Target, a TerB family tellurite resistance protein from Phaeodactylibacter sp. (possibly a single domain): MQHDWTYDEFSTFAMLYATSINTDVEPEDEELIRKRVDEATFRKMKEVFQNCSDIKCIDILRAYHDKYMADEPSRQRLLDDVRKLFEADEKYTNFERELVHMFKMVL

Starting nanobody (VHH): QVQLVESGGGLVQPGRSLRLSCAASGYSGNILLMAWYRQAPGKQRELVASILIAGRTEYADSVKGRFTISRDNGKNTVYLQMNSLKPEDTAVYYCNVPGLDYWGQGTQVTVSS

The site was largely helical, with a hydrophobic surface (target Ile21, Ile55, Ile58 and Met105) and charged residues including Asp54, Arg62 and Glu98. Initially, binder Leu33, Leu47, Ser50 and Pro98 surrounded target Ile55, while binder Leu32 and Val97 met target Met105. Binder Arg56 formed a salt bridge with target Asp54.

All structures and binding outcomes were computed, not measured. Each chain is numbered sequentially, without an antibody scheme, and residues belong to the binder unless marked as the target's.

## Trial 1

N30S/L52G ranked lower than the starting design, which remained the working design. In CDR2, Leu52 had rested against target Ile21 and Asp54, whereas glycine only grazed the aspartate. Ile53 and Ala54 took up contact with target Ile21, but Glu58 lost its hydrogen bond to the target backbone. In CDR1, Ser30 gave up a faint contact with target His101. Removing the leucine side chain was the likelier cost.

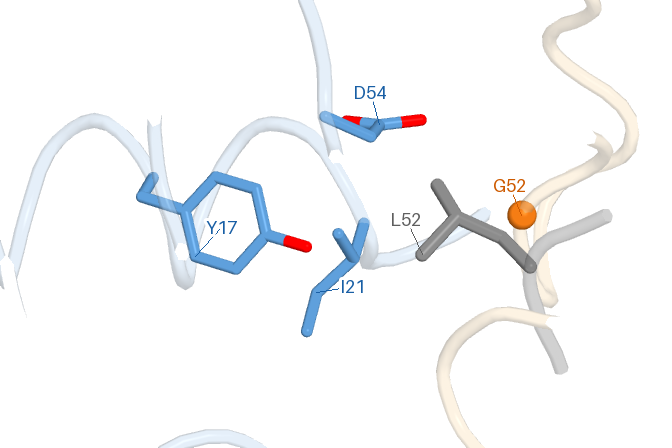
L52G near target Tyr17, Ile21 and Asp54, with the old side chain gray, the new one orange and target residues blue. The close-ups each come from a single predicted structure, whose polar contacts are dashed; the text goes by what most predictions agree on, which may be fewer bonds.

## Trial 2

L52I/I53S left the ranking essentially unchanged and was not kept. Ile52 preserved the contacts with target Ile21 and Asp54, as might be expected of a leucine isomer. Position 53 stayed marginal, brushing target Glu98 instead of His101. Arg56 gained a hydrogen bond to target Ser20 without evident benefit.

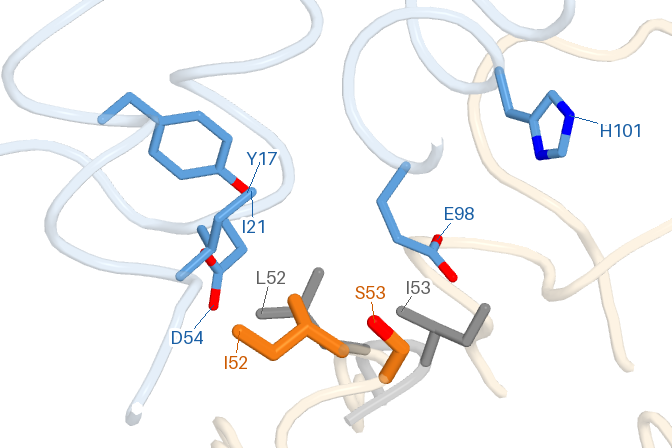
L52I/I53S near target Ile21, Asp54, Glu98 and His101.

## Trial 3

Y27W/L100P was predicted to bind better and became the working design. Tyr27 in CDR1 had only skimmed target Lys104 and Met105, and Leu100 in CDR3 had hardly reached target Arg62. Both new rings settled against target Met105. Fuller burial of this methionine plausibly explained the gain, although neither replacement could be credited alone.

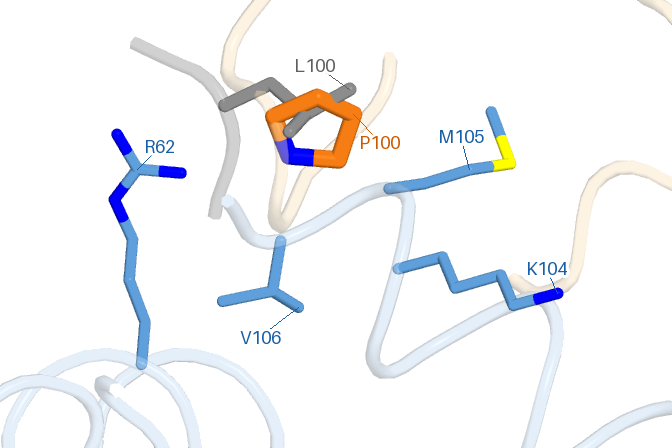
L100P near target Arg62, Lys104 and Met105.

## Trial 4

E58Y/G99K was strongly disfavored by the calculation and was discarded. No reliable complex emerged, so new contacts could not be read. Glu58 had hydrogen-bonded to the backbone of target Asp54, despite their shared charge, and the Gly99 backbone to target Arg62. A lysine beside that arginine may have introduced crowding or repulsion.

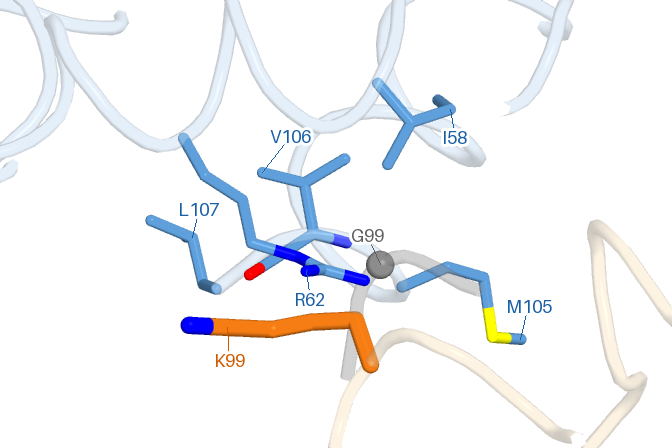
G99K near target Ile58, Arg62 and Met105.

## Trial 5

L33V/S50G ranked far lower and was dropped. Leu33 (CDR1) had lain against target Asp54 and Ile55, and Ser50 (CDR2) against the same isoleucine. Both smaller residues made only glancing contacts. New hydrogen bonds from Glu58 to target Ser53 and the Ile55 backbone apparently could not offset the looser hydrophobic fit.

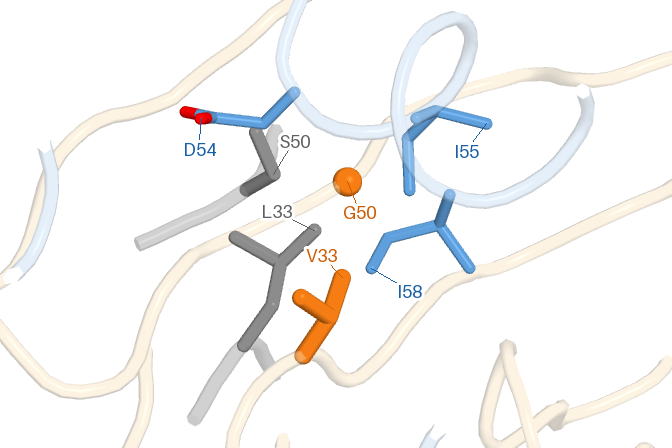
L33V/S50G near target Asp54, Ile55 and Ile58.

## Trial 6

With R56T/P100R, predicted binding was much worse, and the working design stood. The binder could not be placed with confidence. Threonine could not reproduce the salt bridge from Arg56 to target Asp54 and was probably too short to reach the target Ser20 backbone. Arg100 also put a charge where proline had covered target Met105.

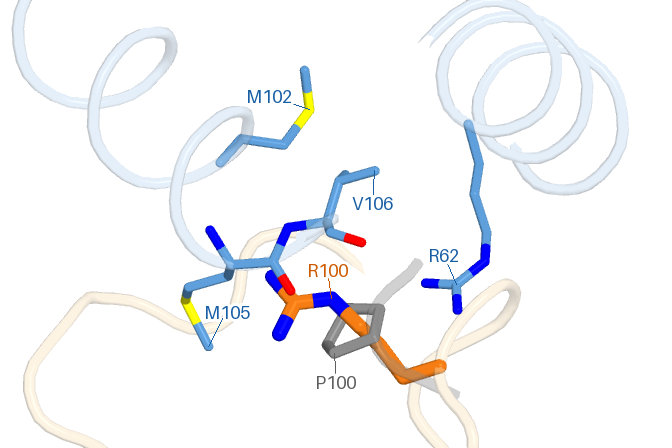
P100R near target Arg62, Met102 and Met105, with the variant laid onto the earlier design's pose.

## Trial 7

S50I/L52G also ranked far below the working design and was rejected. Its binding mode was uncertain. Glycine removed the side chain that had met target Ile21, while branched isoleucine may have overfilled the space that Ser50 occupied beside target Ile55.

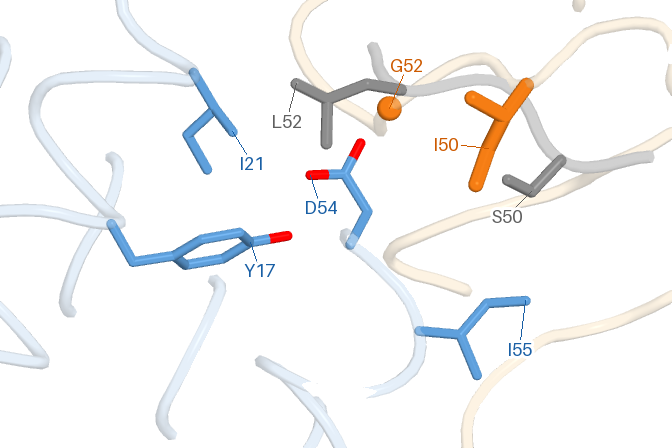
S50I/L52G near target Ile21, Asp54 and Ile55.

## Trial 8

The calculation strongly favored L52V/I53H, which was carried forward. Ile53 had only brushed target Ile21 and Glu98. Histidine nestled against target Ile21 and His101 and hydrogen-bonded to target Glu98 and His101, its ring apparently suiting this partly polar patch. Val52 leaned on target Asp54 instead of Ile21.

CDR1 also engaged more fully: Trp27 and the Ser28 backbone reached target Lys104, and Leu32 met target His101. The contacts pointed toward histidine as the main contributor, but the replacements were not tested separately.

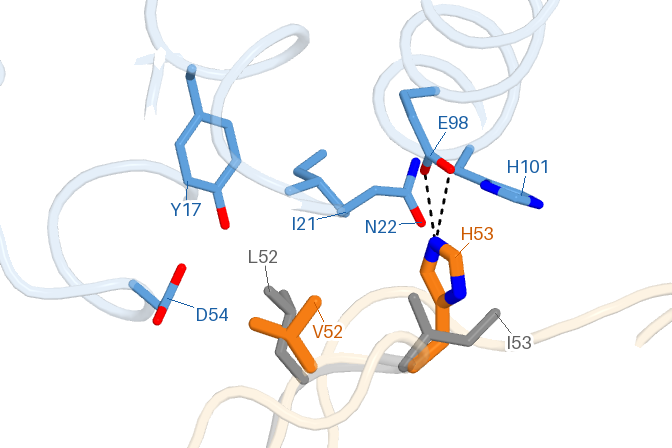
L52V/I53H near target Ile21, Asp54, Glu98 and His101.

## Trial 9

L32V/V52F was predicted to bind much worse and was set aside. No dependable structure was obtained. Leu32 had sat among target Ile21, His101, Met102 and Met105, which the shorter valine may have failed to span. Phenylalanine may also have been too bulky beside target Asp54.

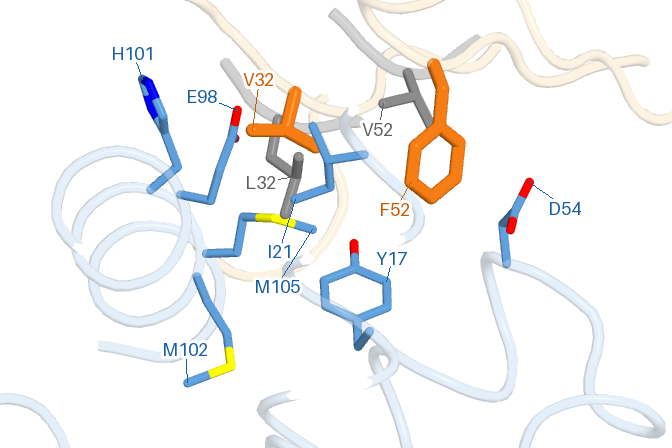
L32V/V52F near target Ile21, Asp54, His101, Met102 and Met105.

## Trial 10

S50R/G99Q fell far in the ranking and was not retained. The prediction gave no trustworthy orientation. Long polar side chains had replaced Ser50, beside target Ile55, and Gly99, whose backbone bonded to target Arg62. Crowding at either position was possible.

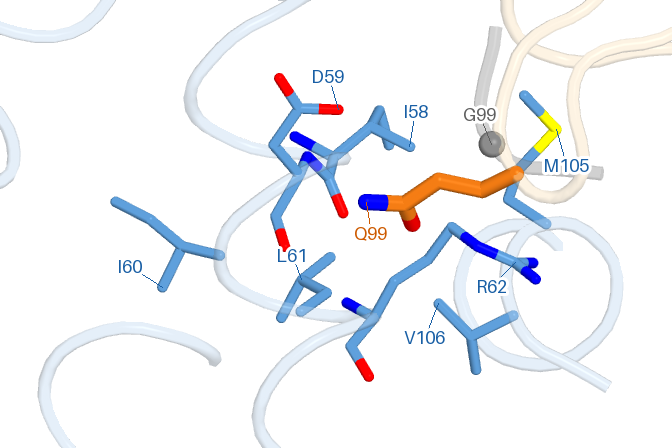
G99Q near target Ile58, Arg62 and Met105, with the variant laid onto the earlier design's pose.

## Trial 11

W27Q/H53Y was heavily disfavored, leaving the working design in place. Gln27 did not maintain tryptophan's contacts with target Lys104 and Met105. Tyr53 touched target Glu98 but lacked histidine's hydrogen bonds and its contacts with target Ile21 and His101, suggesting that an aromatic ring alone was insufficient. The Ser28 backbone also released target Lys104.

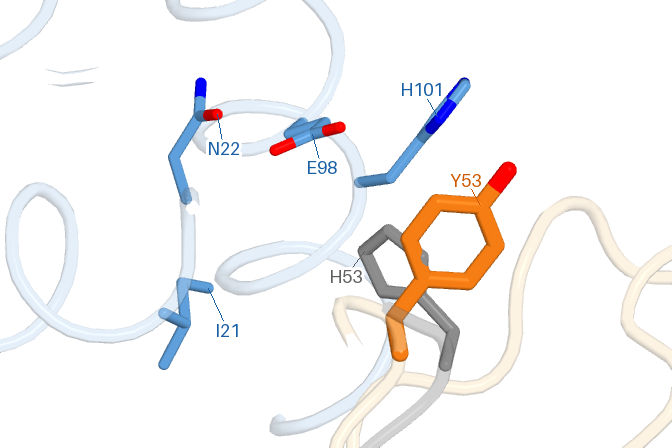
H53Y near target Ile21, Glu98 and His101.

## Trial 12

For L33F/P100E, the calculation predicted much worse binding, and the pair was discarded. The complex was too uncertain to interpret. Phenylalanine may have fitted poorly in leucine's place against target Asp54 and Ile55, and glutamate was a poor chemical substitute for proline against hydrophobic target Met105.

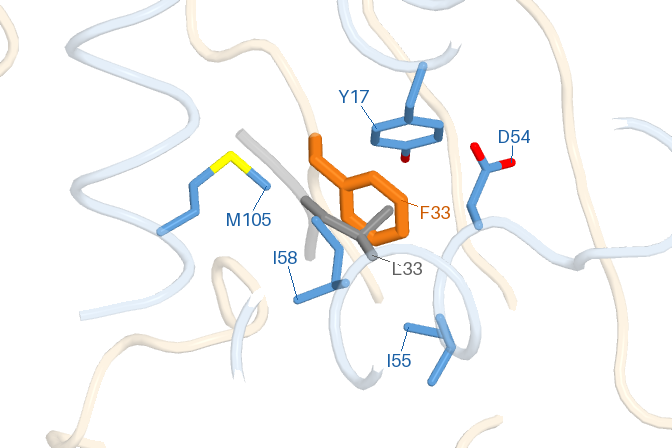
L33F near target Asp54, Ile55, Ile58 and Met105.

## Trial 13

N30H/L33Y ranked much lower and was not adopted. Position 30 went from grazing target His101 to bonding with it through the backbone. Tyr33 kept leucine's contacts and added target Ile58 and Met105. However, Trp27 lost target Met105, Ser28 lost target Lys104, and Leu32 lost target Met102. The larger side chains may have gained their contacts by displacing the rest of CDR1.

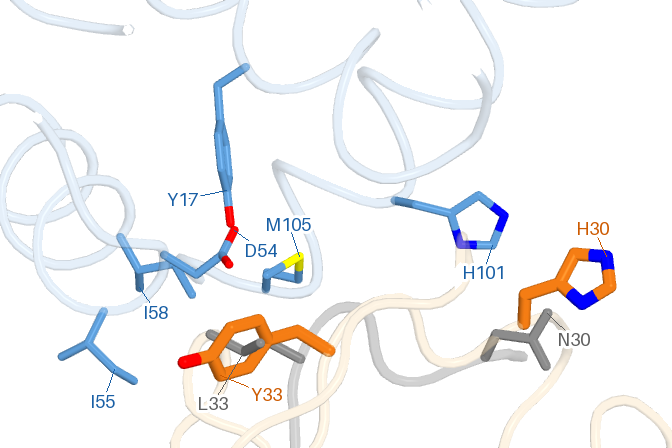
N30H/L33Y near target Ile55, Ile58, His101 and Met105.

## Trial 14

The calculation strongly disfavored P98R/P100L, so both CDR3 prolines stayed. Arg98 preserved the contact with target Ile55 and added a salt bridge to target Asp59, but Leu100 left target Met105. CDR1 lost contacts with target Lys104 and His101. The prolines may have held a loop shape that mattered more than the added charge pair.

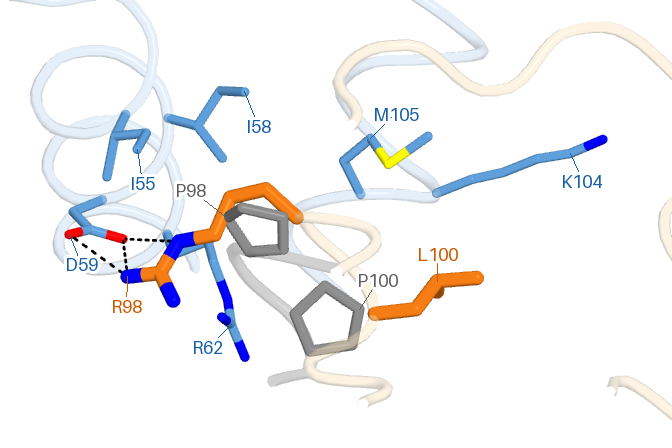
P98R/P100L near target Ile55, Asp59 and Met105.

## Trial 15

N30R/P98M was predicted to bind far worse and was dropped. Unlike the marginal asparagine, Arg30 lay along target His101 and formed a salt bridge with target Glu98, though it also approached the positive target Arg97. Met98 abandoned target Ile55 and only skimmed target Arg62 and Met105. Binder Asp101 paired with target Arg62, but CDR1 again lost target Lys104. The new salt bridges seemingly did not repay the disturbed packing.

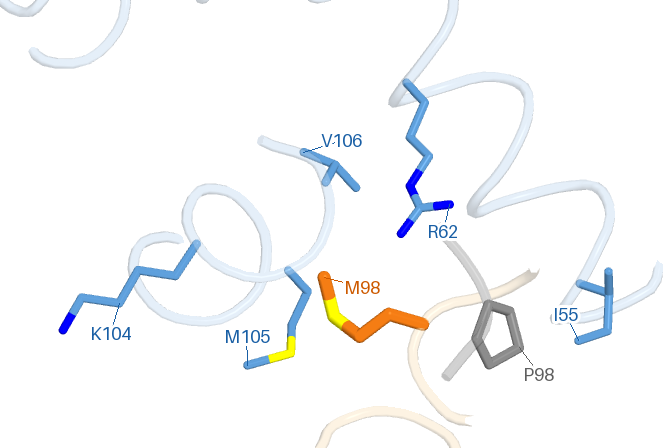
P98M near target Ile55, Arg62 and Met105.

## Trial 16

W27Y/P100L, which restored both starting residues, ranked far lower and was rejected. Tyr27 made only faint contact with target Lys104 and Met105, and Leu100 made no lasting contact. Ser28 lost its backbone hydrogen bond, and His53 slipped off target Ile21. This supported the value of the tryptophan and proline as a pair.

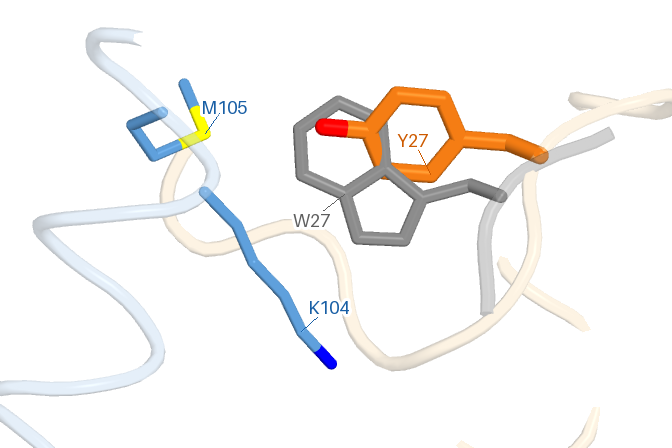
W27Y near target Lys104 and Met105.

## Trial 17

W27L/G99Y was strongly disfavored and was not carried forward. Where glycine had offered only a backbone hydrogen bond, Tyr99 lay against target Ile58, Arg62, His65 and Val106, hydrogen-bonding to His65 and the Val106 backbone. Position 99 could therefore accommodate a large residue. Yet Leu27 lost target Lys104 and Met105, and Ser28, Leu32 and His53 also shed contacts. Whether tyrosine alone would have helped remained unknown.

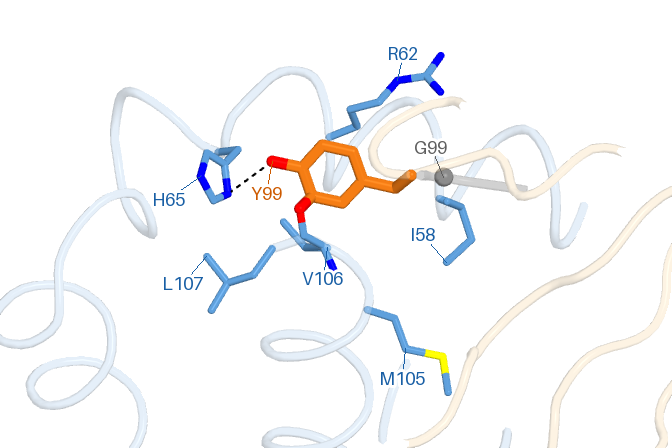
G99Y near target Ile58, Arg62, His65 and Val106.

## Trial 18

S28F/P100L ranked far below the working design, which was retained. Phe28 lost the backbone hydrogen bond to target Lys104 and found no lasting partner, while Leu100 only grazed target Met105. Trp27 parted from target Lys104, and His53 lost target Ile21 and its bond to target His101. The disruption thus appeared to extend into CDR2.

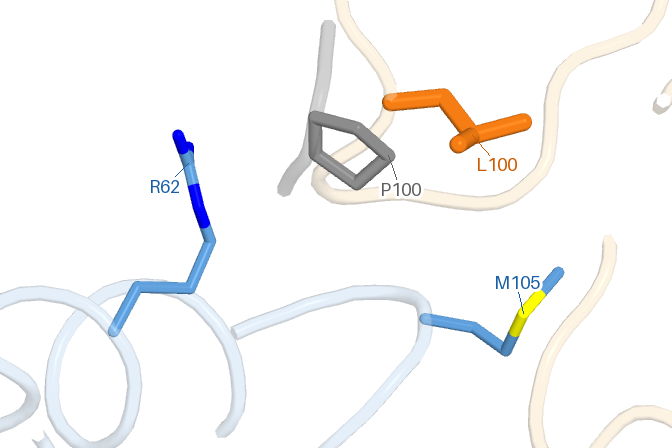
P100L near target Arg62 and Met105.

## Final design

The best design was Y27W/L52V/I53H/L100P, from trials 3 and 8. It ranked far higher than the start, and its interface was predicted with confidence.

Final sequence: QVQLVESGGGLVQPGRSLRLSCAASGWSGNILLMAWYRQAPGKQRELVASIVHAGRTEYADSVKGRFTISRDNGKNTVYLQMNSLKPEDTAVYYCNVPGPDYWGQGTQVTVSS

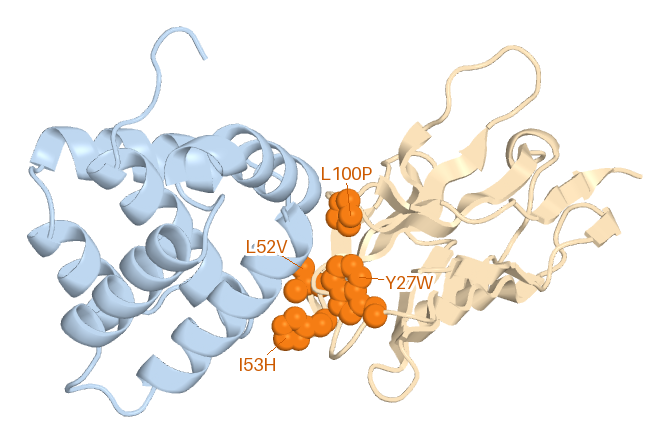
The final complex, with the target pale blue, the binder pale orange and side chains that differ from the start as orange spheres.

The predictions favored close hydrophobic cover of two target residues. Met105 was enclosed by binder Trp27, Leu32, Val97 and Pro100, and Ile55 by binder Leu33, Leu47, Ser50 and Pro98. The preferred side chains were a broad aromatic at 27, leucines at 32 and 33, a small serine at 50, a compact aliphatic residue at 52, and prolines at 98 and 100.

Favored polar contacts came from His53, bridging target Glu98 and His101, and Arg56, paired with target Asp54. The Ser28 and Gly99 backbones bonded to target Lys104 and Arg62, respectively.

The calculations argued against designs that shortened the leucines at 32 or 33, put an aromatic at 33, removed the side chain at 52 or replaced either proline. Extra salt bridges or bulk did not compensate when CDR1 lost its hold on target Lys104 and Met105. Because every trial paired two replacements, these preferences for individual positions remained inferences.